# Designing a nanobody against a Rhodococcus DUF7572 protein

The target is a DUF7572 domain-containing protein from an unclassified Rhodococcus.

Target sequence, possibly one domain of the protein: MPTATLIEESMSWWQPGTNLYRLSKPLDGHEWIAISVPQNAYDSDATVHPSTAYGASVADHDGNGLVPLRRYPDLTHAETLLAIGYEVTDGTYS

Starting nanobody, numbered sequentially along its chain: QVQLQESGGGLVQPGGSLRLSCAASGDISDALLEGWYRQSPGKQRELVATIIENGNKYHVYSVKGRFTISRENAKNAWYLQMNSLKPEDTGVYYCHAVPNIYSSSWGQGTQVTVSS

This is the structural model for those sequences.
Amino acid sequence: MPTATLIEESMSWWQPGTNLYRLSKPLDGHEWIAISVPQNAYDSDATVHPSTAYGASVADHDGNGLVPLRRYPDLTHAETLLAIGYEVTDGTYS
Amino acid sequence: QVQLQESGGGLVQPGGSLRLSCAASGDISDALLEGWYRQSPGKQRELVATIIENGNKYHVYSVKGRFTISRENAKNAWYLQMNSLKPEDTGVYYCHAVPNIYSSSWGQGTQVTVSS
């Protein structure tokens, strides 16, 4: 099962609750993704966006950098990774 | 809209076991995932365990090896077997289902108290 490694937690230049992950197998061609989970926990969606290794936004080939690769209602970061087919590693990453 | 009903909570001594059950009001065999959350006094609600459509499971580190999520599709139900219970496991446990990418449902919660 492919793995996802936490690179940066709570990136301040994204919306609150956004973590950066490196994927052992690219998702839709992206080795790096940002997963956003709203901190207020109201009926808000978890979203998966492509990212650079440094957490910058990546536009798709049509210039649409704000469209998520995936969207799910009421998931945590761990559940979102599981839903997109990745095992969460327990490793610490600085 | 799917409605969820928890059962199986209660008072138990440390080291004891409980089995929580969640029954859904409709067919959820195609759901993206089902799960269990808990909320301890003074803390935010947190994920405990989840199971996805293909049967893969995730348990948070603090319960791994002690708690086991399982699903019985024929009954539209899923369970949390809680072994080796500790006082820090005390809280209100909620079942959660995501039937599709547009909606989610929560139970009303069941109290679990681990105290000597």
């Amino acid at each position: 099962m492919p793995t996802a490694t936490l690179i940066e937690e709570s990136m301040s230049w994204w919306q609150p609750g956004t973590n950066l992950y490196r994927l052992s197998k690219p998702l839709d061609g992206h080795e790096w993704i940002a997963i956003s989970v709203p901190q207020n926990a109201y009926d808000s969606d978890a979203t998966v966006h492509p990212s650079t290794a440094y957490g910058a936004s990546v536009a798709d080939h049509d210039g649409n950098g704000l469209v998520p690769l995936r969207r799910y209602p009421d998931l945590t970061h761990a559940e979102t990774l599981l839903a997109i087919g990745y095992e969460v590693t327990d490793g610490t990453y600085s | 809209q799917v409605q969820l009903q928890e059962s199986g909570g209660g008072l138990v001594q440390p080291g004891g076991s409980l089995r929580l059950s969640c029954a859904a009001s409709g067919d959820i065999s195609d759901a993206l995932l089902e799960g269990w959350y808990r909320q301890s006094p003074g803390k935010q609600r947190e994920l405990v365990a989840t199971i996805i459509e293909n049967g893969n499971k995730y348990h948070v580190y603090s319960v791994k090896g002690r708690f086991t999520i399982s699903r019985e599709n024929a009954k539209n139900a899923w369970y949390l077997q809680m072994n080796s219970l500790k006082p820090e496991d005390t809280g209100v446990y909620y079942c959660h289902a995501v039937p599709n990418i547009y909606s989610s449902s929560w139970g009303q919660g069941t109290q679990v108290t681990v105290s000597s």

All structures and binding effects described here are computed predictions, not experimental measurements.

## N100E/S104H

N100E/S104H is predicted to weaken binding greatly relative to the starting design. In the binder's CDR3, S104 originally rests against target D74 and hydrogen-bonds to it, while N100 only grazes target P73. The variant has no reliable bound position. A bulky histidine may be unable to reproduce serine's short hydrogen bond, though the new glutamate could also contribute. The starting design remains the incumbent.

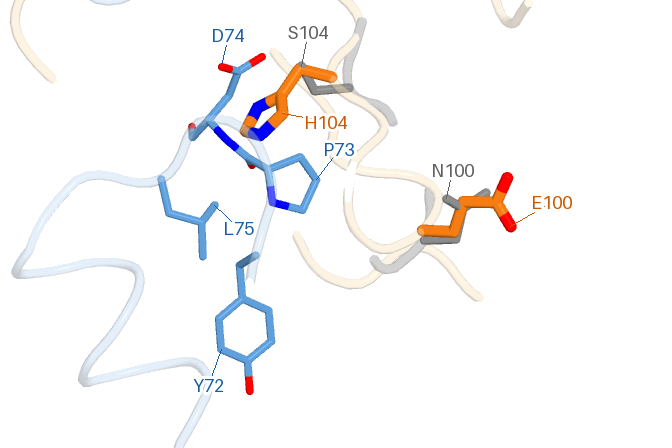
N100E/S104H laid onto the earlier pose near target P73 and D74, with old side chains gray, new ones orange and target residues blue. The close-ups each come from a single predicted structure, whose polar contacts are dashed; the text goes by what most predictions agree on, which may be fewer bonds.

## K57T/Y58I

With K57T/Y58I, predicted affinity is much higher. In CDR2, the binder's Y58 contacts only target A78, whereas I58 nestles against A78, E79 and L82 of the target helix and also reaches V88 and S94. Binder T57, like the lysine before it, makes only glancing contact.

The target's C-terminal tail also joins in. Binder L47 gains packing and a backbone hydrogen bond with target Y93, and the backbones of binder H59 and target S94 hydrogen-bond. A compact, branched isoleucine plausibly fits this largely nonpolar patch and leaves room for the tail, although its effect is not separated from that of K57T. Both mutations are carried forward.

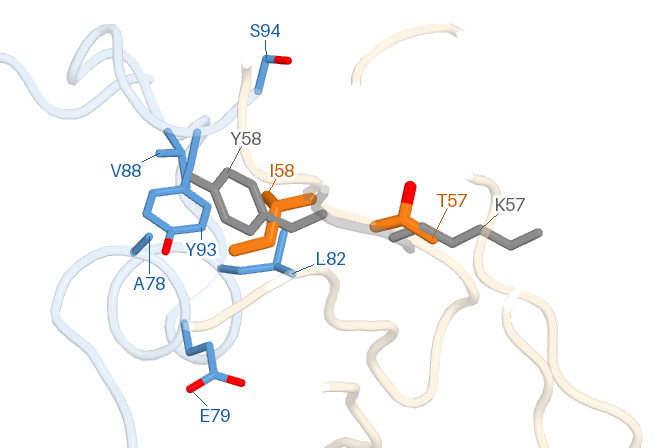
K57T/Y58I beside target A78, E79, L82, V88, Y93 and S94.

## E34V/I58Y

E34V/I58Y comes out behind in the prediction. Binder position 34, in CDR1, has no lasting target contact as either residue. The restored Y58 touches target A78, V88 and Y93 but gives up E79, L82 and S94, and the tail contacts of binder L47 and H59 disappear. This suggests that the aromatic ring interferes with seating the tail, though E34V could act indirectly. The incumbent keeps I58.

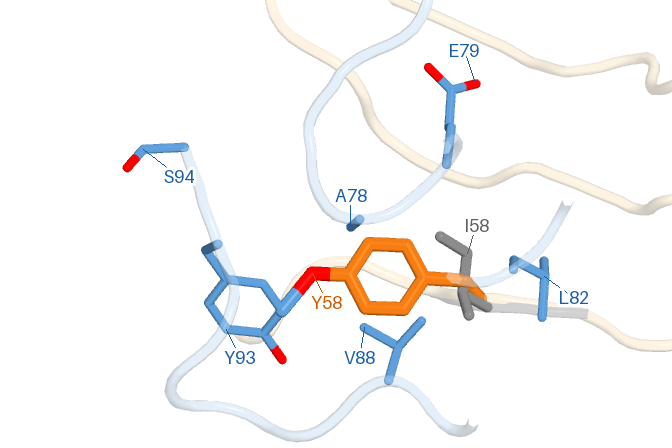
I58Y among target A78, E79, L82, V88, Y93 and S94.

## I101Y/Y102R

The modelled interaction gets much weaker with I101Y/Y102R. In the incumbent's CDR3, I101 lies against target Y72 and Y102 skims target P73. The variant cannot be placed with confidence, so its contacts are unknown. A larger ring at 101 might crowd target Y72, or the arginine might unsettle the loop. Neither is kept.

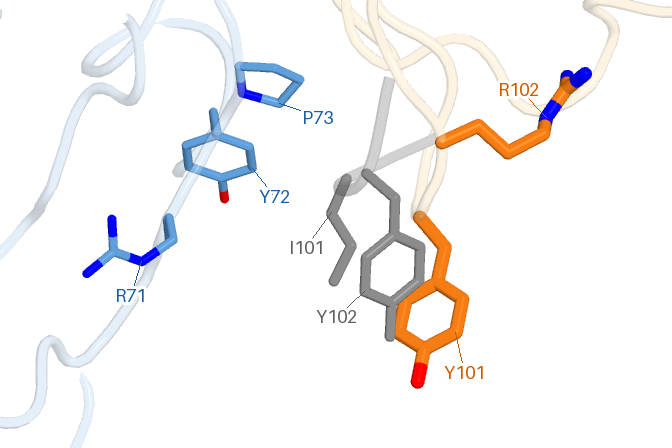
I101Y/Y102R laid onto the earlier pose near target R71, Y72 and P73.

## I58P/S104K

The predicted effect of I58P/S104K is strongly negative, and no dependable complex emerges. Both mutations alter well-connected binder residues: I58 bridges the target's helix and tail, and S104 touches target P73 and hydrogen-bonds to D74. Proline removes a backbone NH and may distort the binder's strand. Lysine could pair with aspartate in principle, but may be too long here. The incumbent stands.

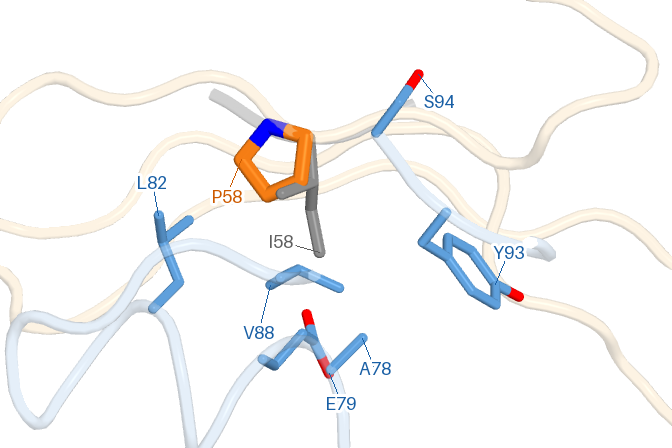
I58P laid onto the earlier pose beside target A78, E79, L82, V88, Y93 and S94.

## Y102W/S103R

Y102W/S103R falls far behind in the prediction and is dropped. Binder Y102 and S103 each only brush target P73, yet enlarging both leaves the binding position uncertain. Such light contacts do not explain the loss. One possibility is that these residues help shape CDR3 for its other contacts.

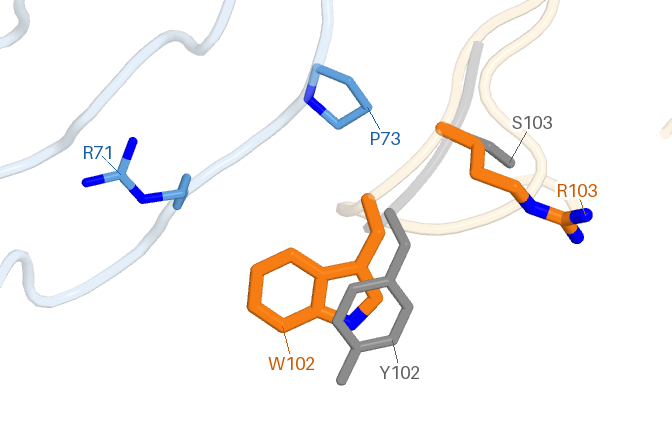
Y102W/S103R laid onto the earlier pose near target R71 and P73.

## I52V/N54S

I52V/N54S is predicted to strengthen binding. In CDR2, V52 keeps the isoleucine's hydrophobic contact with target L82 despite being one carbon smaller, and position 54 has no persistent target contact before or after. The gain appears nearby, where binder N56 now meets target M1. The smaller side chains may let the loop settle differently, but neither can be credited alone. This variant becomes the incumbent.

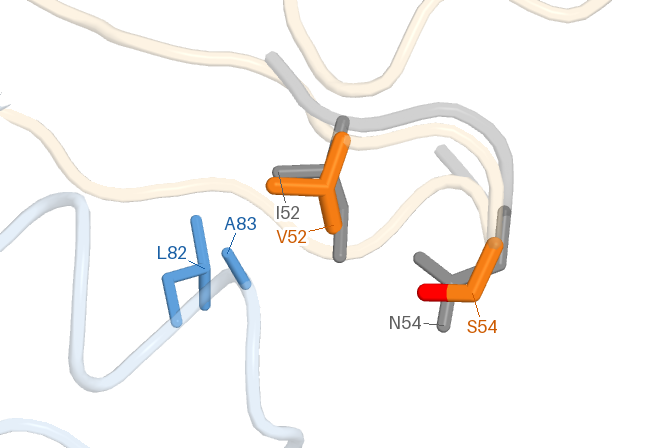
I52V/N54S near target L82 and A83.

## Y102R/S104R

Predicted affinity is far lower for Y102R/S104R, which has no well-defined pose. The mutations replace binder Y102, at the fringe of target P73, and binder S104, the hydrogen-bond partner of target D74. Histidine, lysine and arginine at 104 have now all appeared in much weaker variants. Each came with another mutation, but the pattern suggests that small size matters more here than opposite charge. The incumbent is unchanged.

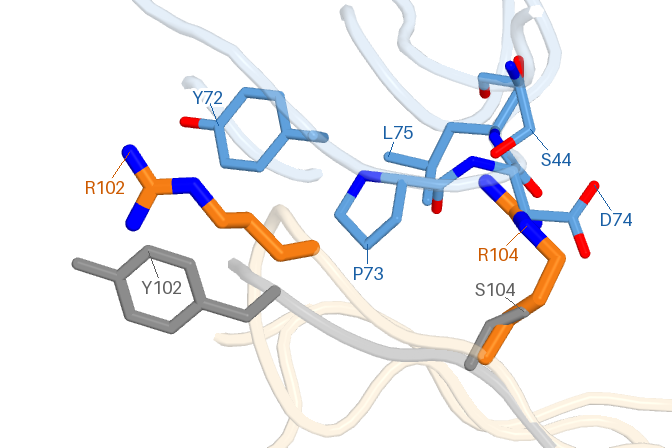
Y102R/S104R laid onto the earlier pose near target Y72, P73, D74 and L75.

## V52T/V98L

V52T/V98L makes the modelled interaction much weaker. The incumbent's V52 sits against target L82, and its CDR3 residue V98 against target P73 and L75. The variant yields no trustworthy placement. Threonine has valine's shape but brings a hydroxyl to a hydrophobic contact, while leucine may overfill the space at 98. Either could be responsible, and both valines stay.

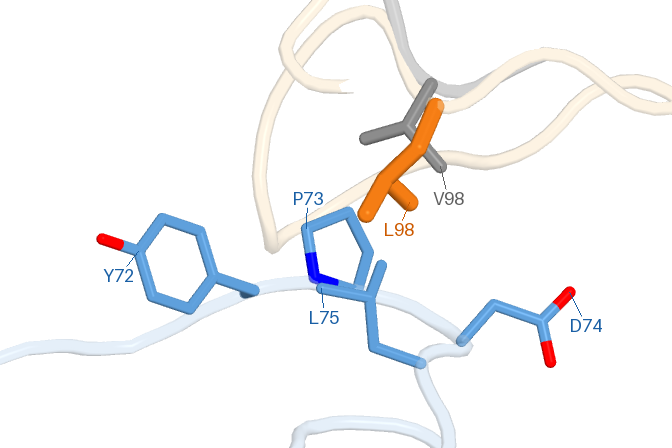
V98L laid onto the earlier pose beside target Y72, P73, D74 and L75.

## T50Y/I58V

T50Y/I58V is predicted to weaken binding sharply, leaving the complex unresolved. In the incumbent's CDR2, T50 contacts and hydrogen-bonds to target E79, which binder I58 also touches. Tyrosine may be too large to fit against the target helix, and valine at 58 offers less surface to cover it. The pair is set aside.

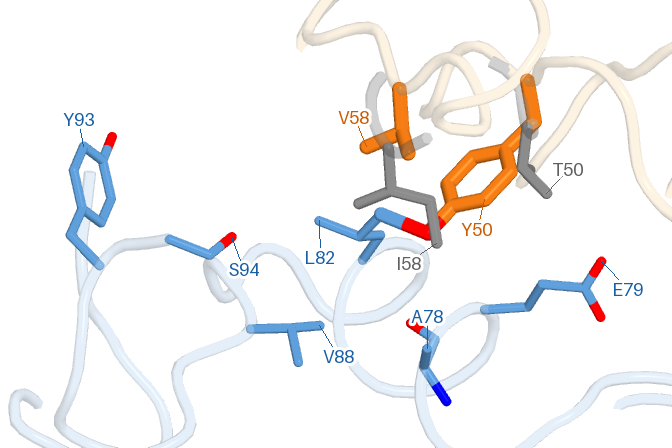
T50Y/I58V with target A78, E79, L82, V88, Y93 and S94.

## I101Y/Y102D

For I101Y/Y102D, the predicted effect is large and negative. Binder Y101 makes no steady contact with the target, so the isoleucine's packing against target Y72 is lost, while binder D102 grazes target P73 much as the tyrosine did. I101Y has now fared badly alongside both a positive and a negative neighbor. That may implicate the ring at 101, but both variants also remove Y102. The incumbent holds.

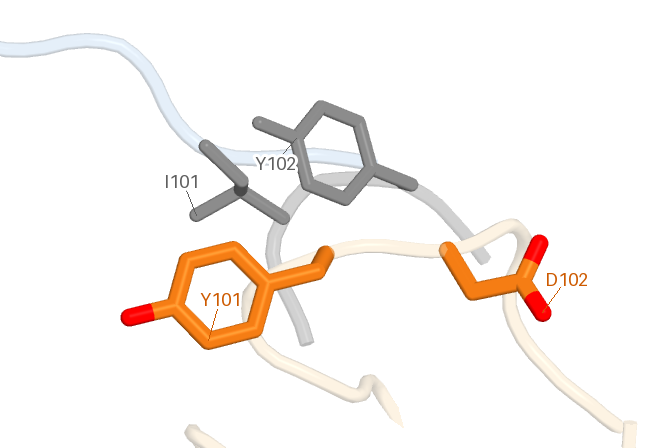
I101Y/Y102D with the old binder laid onto the new pose, where no target residue is close enough to be drawn.

## L33K/N100K

L33K/N100K comes out far behind in the prediction, without a credible bound arrangement. The binder's CDR1 residue L33 normally lies against target L75 and E79, while N100 is peripheral. Lysine might seem a good partner for target E79, but it would place a charge beside the nonpolar L75. That cost is a plausible explanation, although N100K may share the blame. Neither lysine is retained.

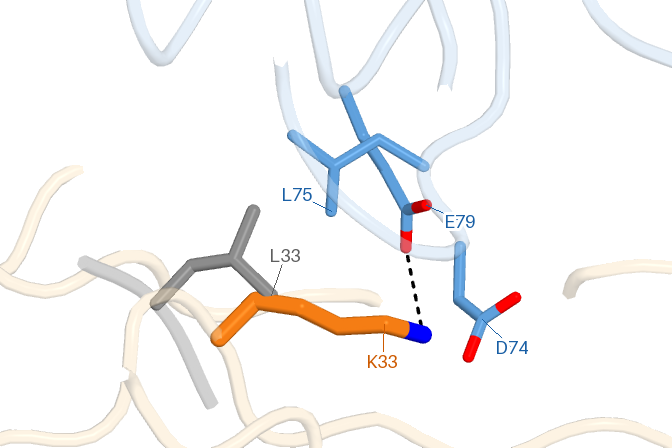
L33K with target D74, L75 and E79.

## T50A/I101E

With T50A/I101E, the modelled interaction gets stronger. Binder A50 loses the threonine's hydrogen bond to target E79 and only lightly touches E79 and L82. Binder E101 preserves the contact with target Y72, presumably through the carbon portion of its side chain.

These contacts do not account for the gain. Alanine might relieve crowding, or glutamate might suit the neighborhood of target R71, though no salt bridge is seen. Evidently the hydrogen bond from position 50 is dispensable in this combination. Both mutations enter the incumbent.

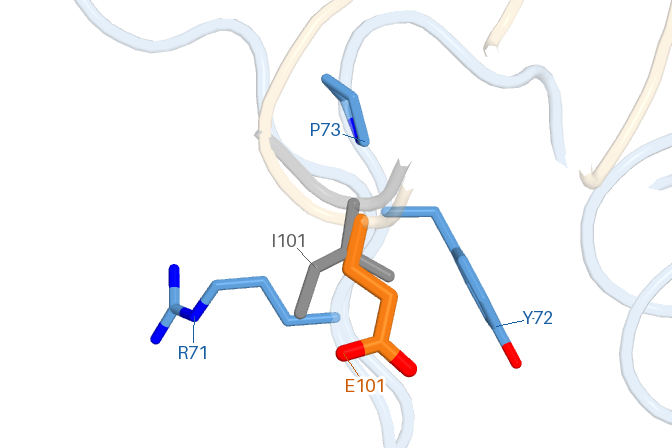
I101E beside target R71, Y72 and P73.

## I58Y/S103A

I58Y/S103A gives much lower predicted affinity. Binder Y58 touches target L82 and V88 but loses the isoleucine's contacts with A78, E79 and S94. At binder position 103, a faint contact merely shifts from target P73 to D74. As with E34V/I58Y, binder L47 and H59 lose their hold on target Y93 and S94. The same loss with two different companion mutations points to the tyrosine as the likely cause. The incumbent is retained.

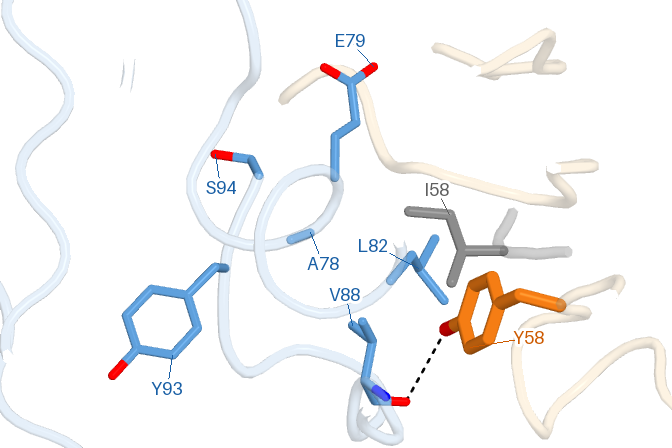
I58Y in the setting of target A78, E79, L82, V88, Y93 and S94.

## L32A/V52L

The predicted effect of L32A/V52L is heavily negative, and the binder finds no convincing position. In the incumbent, CDR1 residue L32 leans on target Y72 and V52 on target L82. Alanine probably cannot reach the aromatic ring, while leucine branches farther from the backbone than valine or isoleucine and may fit poorly at 52. Neither mutation is adopted.

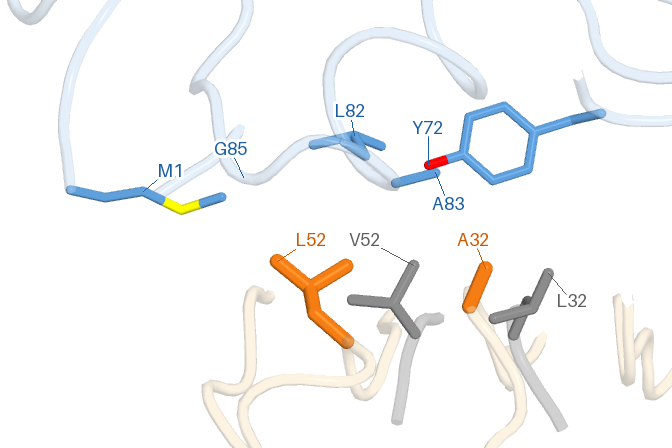
L32A/V52L with target M1, Y72, L82, A83 and G85.

## L33V/V52P

L33V/V52P is predicted to weaken binding substantially, even though the local contacts survive. Binder V33 still meets target L75 and E79 and adds A83, and binder P52 still meets target L82. The losses lie elsewhere: binder I58 parts from target E79, and binder Y61 no longer rests against target T92. Proline's rigid backbone or the shorter side chain at 33 may shift how the nanobody sits. The incumbent stays.

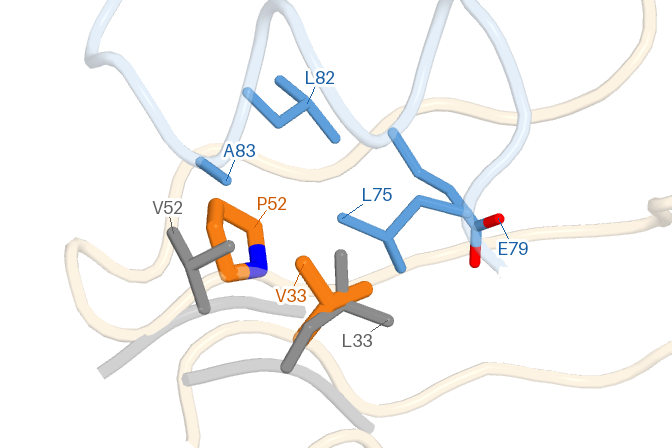
L33V/V52P beside target L75, E79, L82 and A83.

## The resulting design and what the target favors

The best design overall combines K57T/Y58I, I52V/N54S and T50A/I101E. Its predicted affinity is much higher than that of the starting nanobody, and its interface is modelled with confidence.

Final sequence: QVQLQESGGGLVQPGGSLRLSCAASGDISDALLEGWYRQSPGKQRELVAAIVESGNTIHVYSVKGRFTISRENAKNAWYLQMNSLKPEDTGVYYCHAVPNEYSSSWGQGTQVTVSS

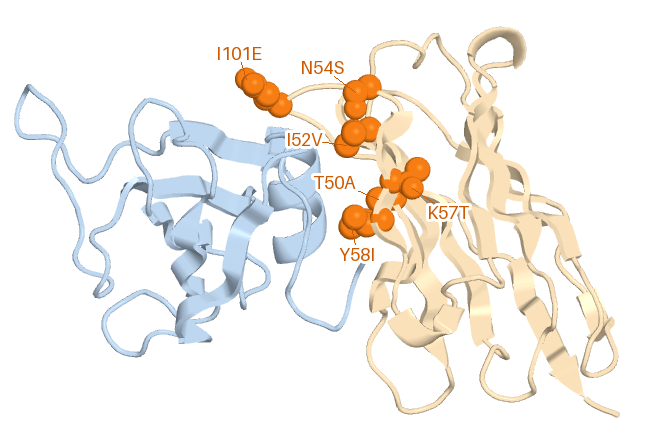
The whole final complex, with the target pale blue, the binder pale orange and side chains that differ from the start shown as orange spheres.

Along the target's helix, the predictions favor compact hydrophobic side chains: binder L33 against L75 and E79, V52 against L82, and I58 across A78, E79 and L82. The binder's framework residue Y37 supplies a hydrogen bond to target E79, while position 50 can be as small as alanine.

At the target's tail, they favor access for backbone hydrogen bonds, which link binder L47, H59 and Y61 to target Y93, S94 and T92, respectively. Isoleucine at binder position 58 appears to allow this where tyrosine does not.

Across target Y72 to D74, they favor binder L32 and either glutamate or isoleucine at 101 against Y72, V98 against P73, and H96 with a small, hydrogen-bonding S104 at D74.

The predictions argue against added bulk or positive charge in CDR3, tyrosine at 50 or 58, proline at 52 or 58, threonine or leucine at 52, and replacing L32 or L33. Because every variant carries a pair of mutations, these preferences are inferences from combinations rather than isolated effects.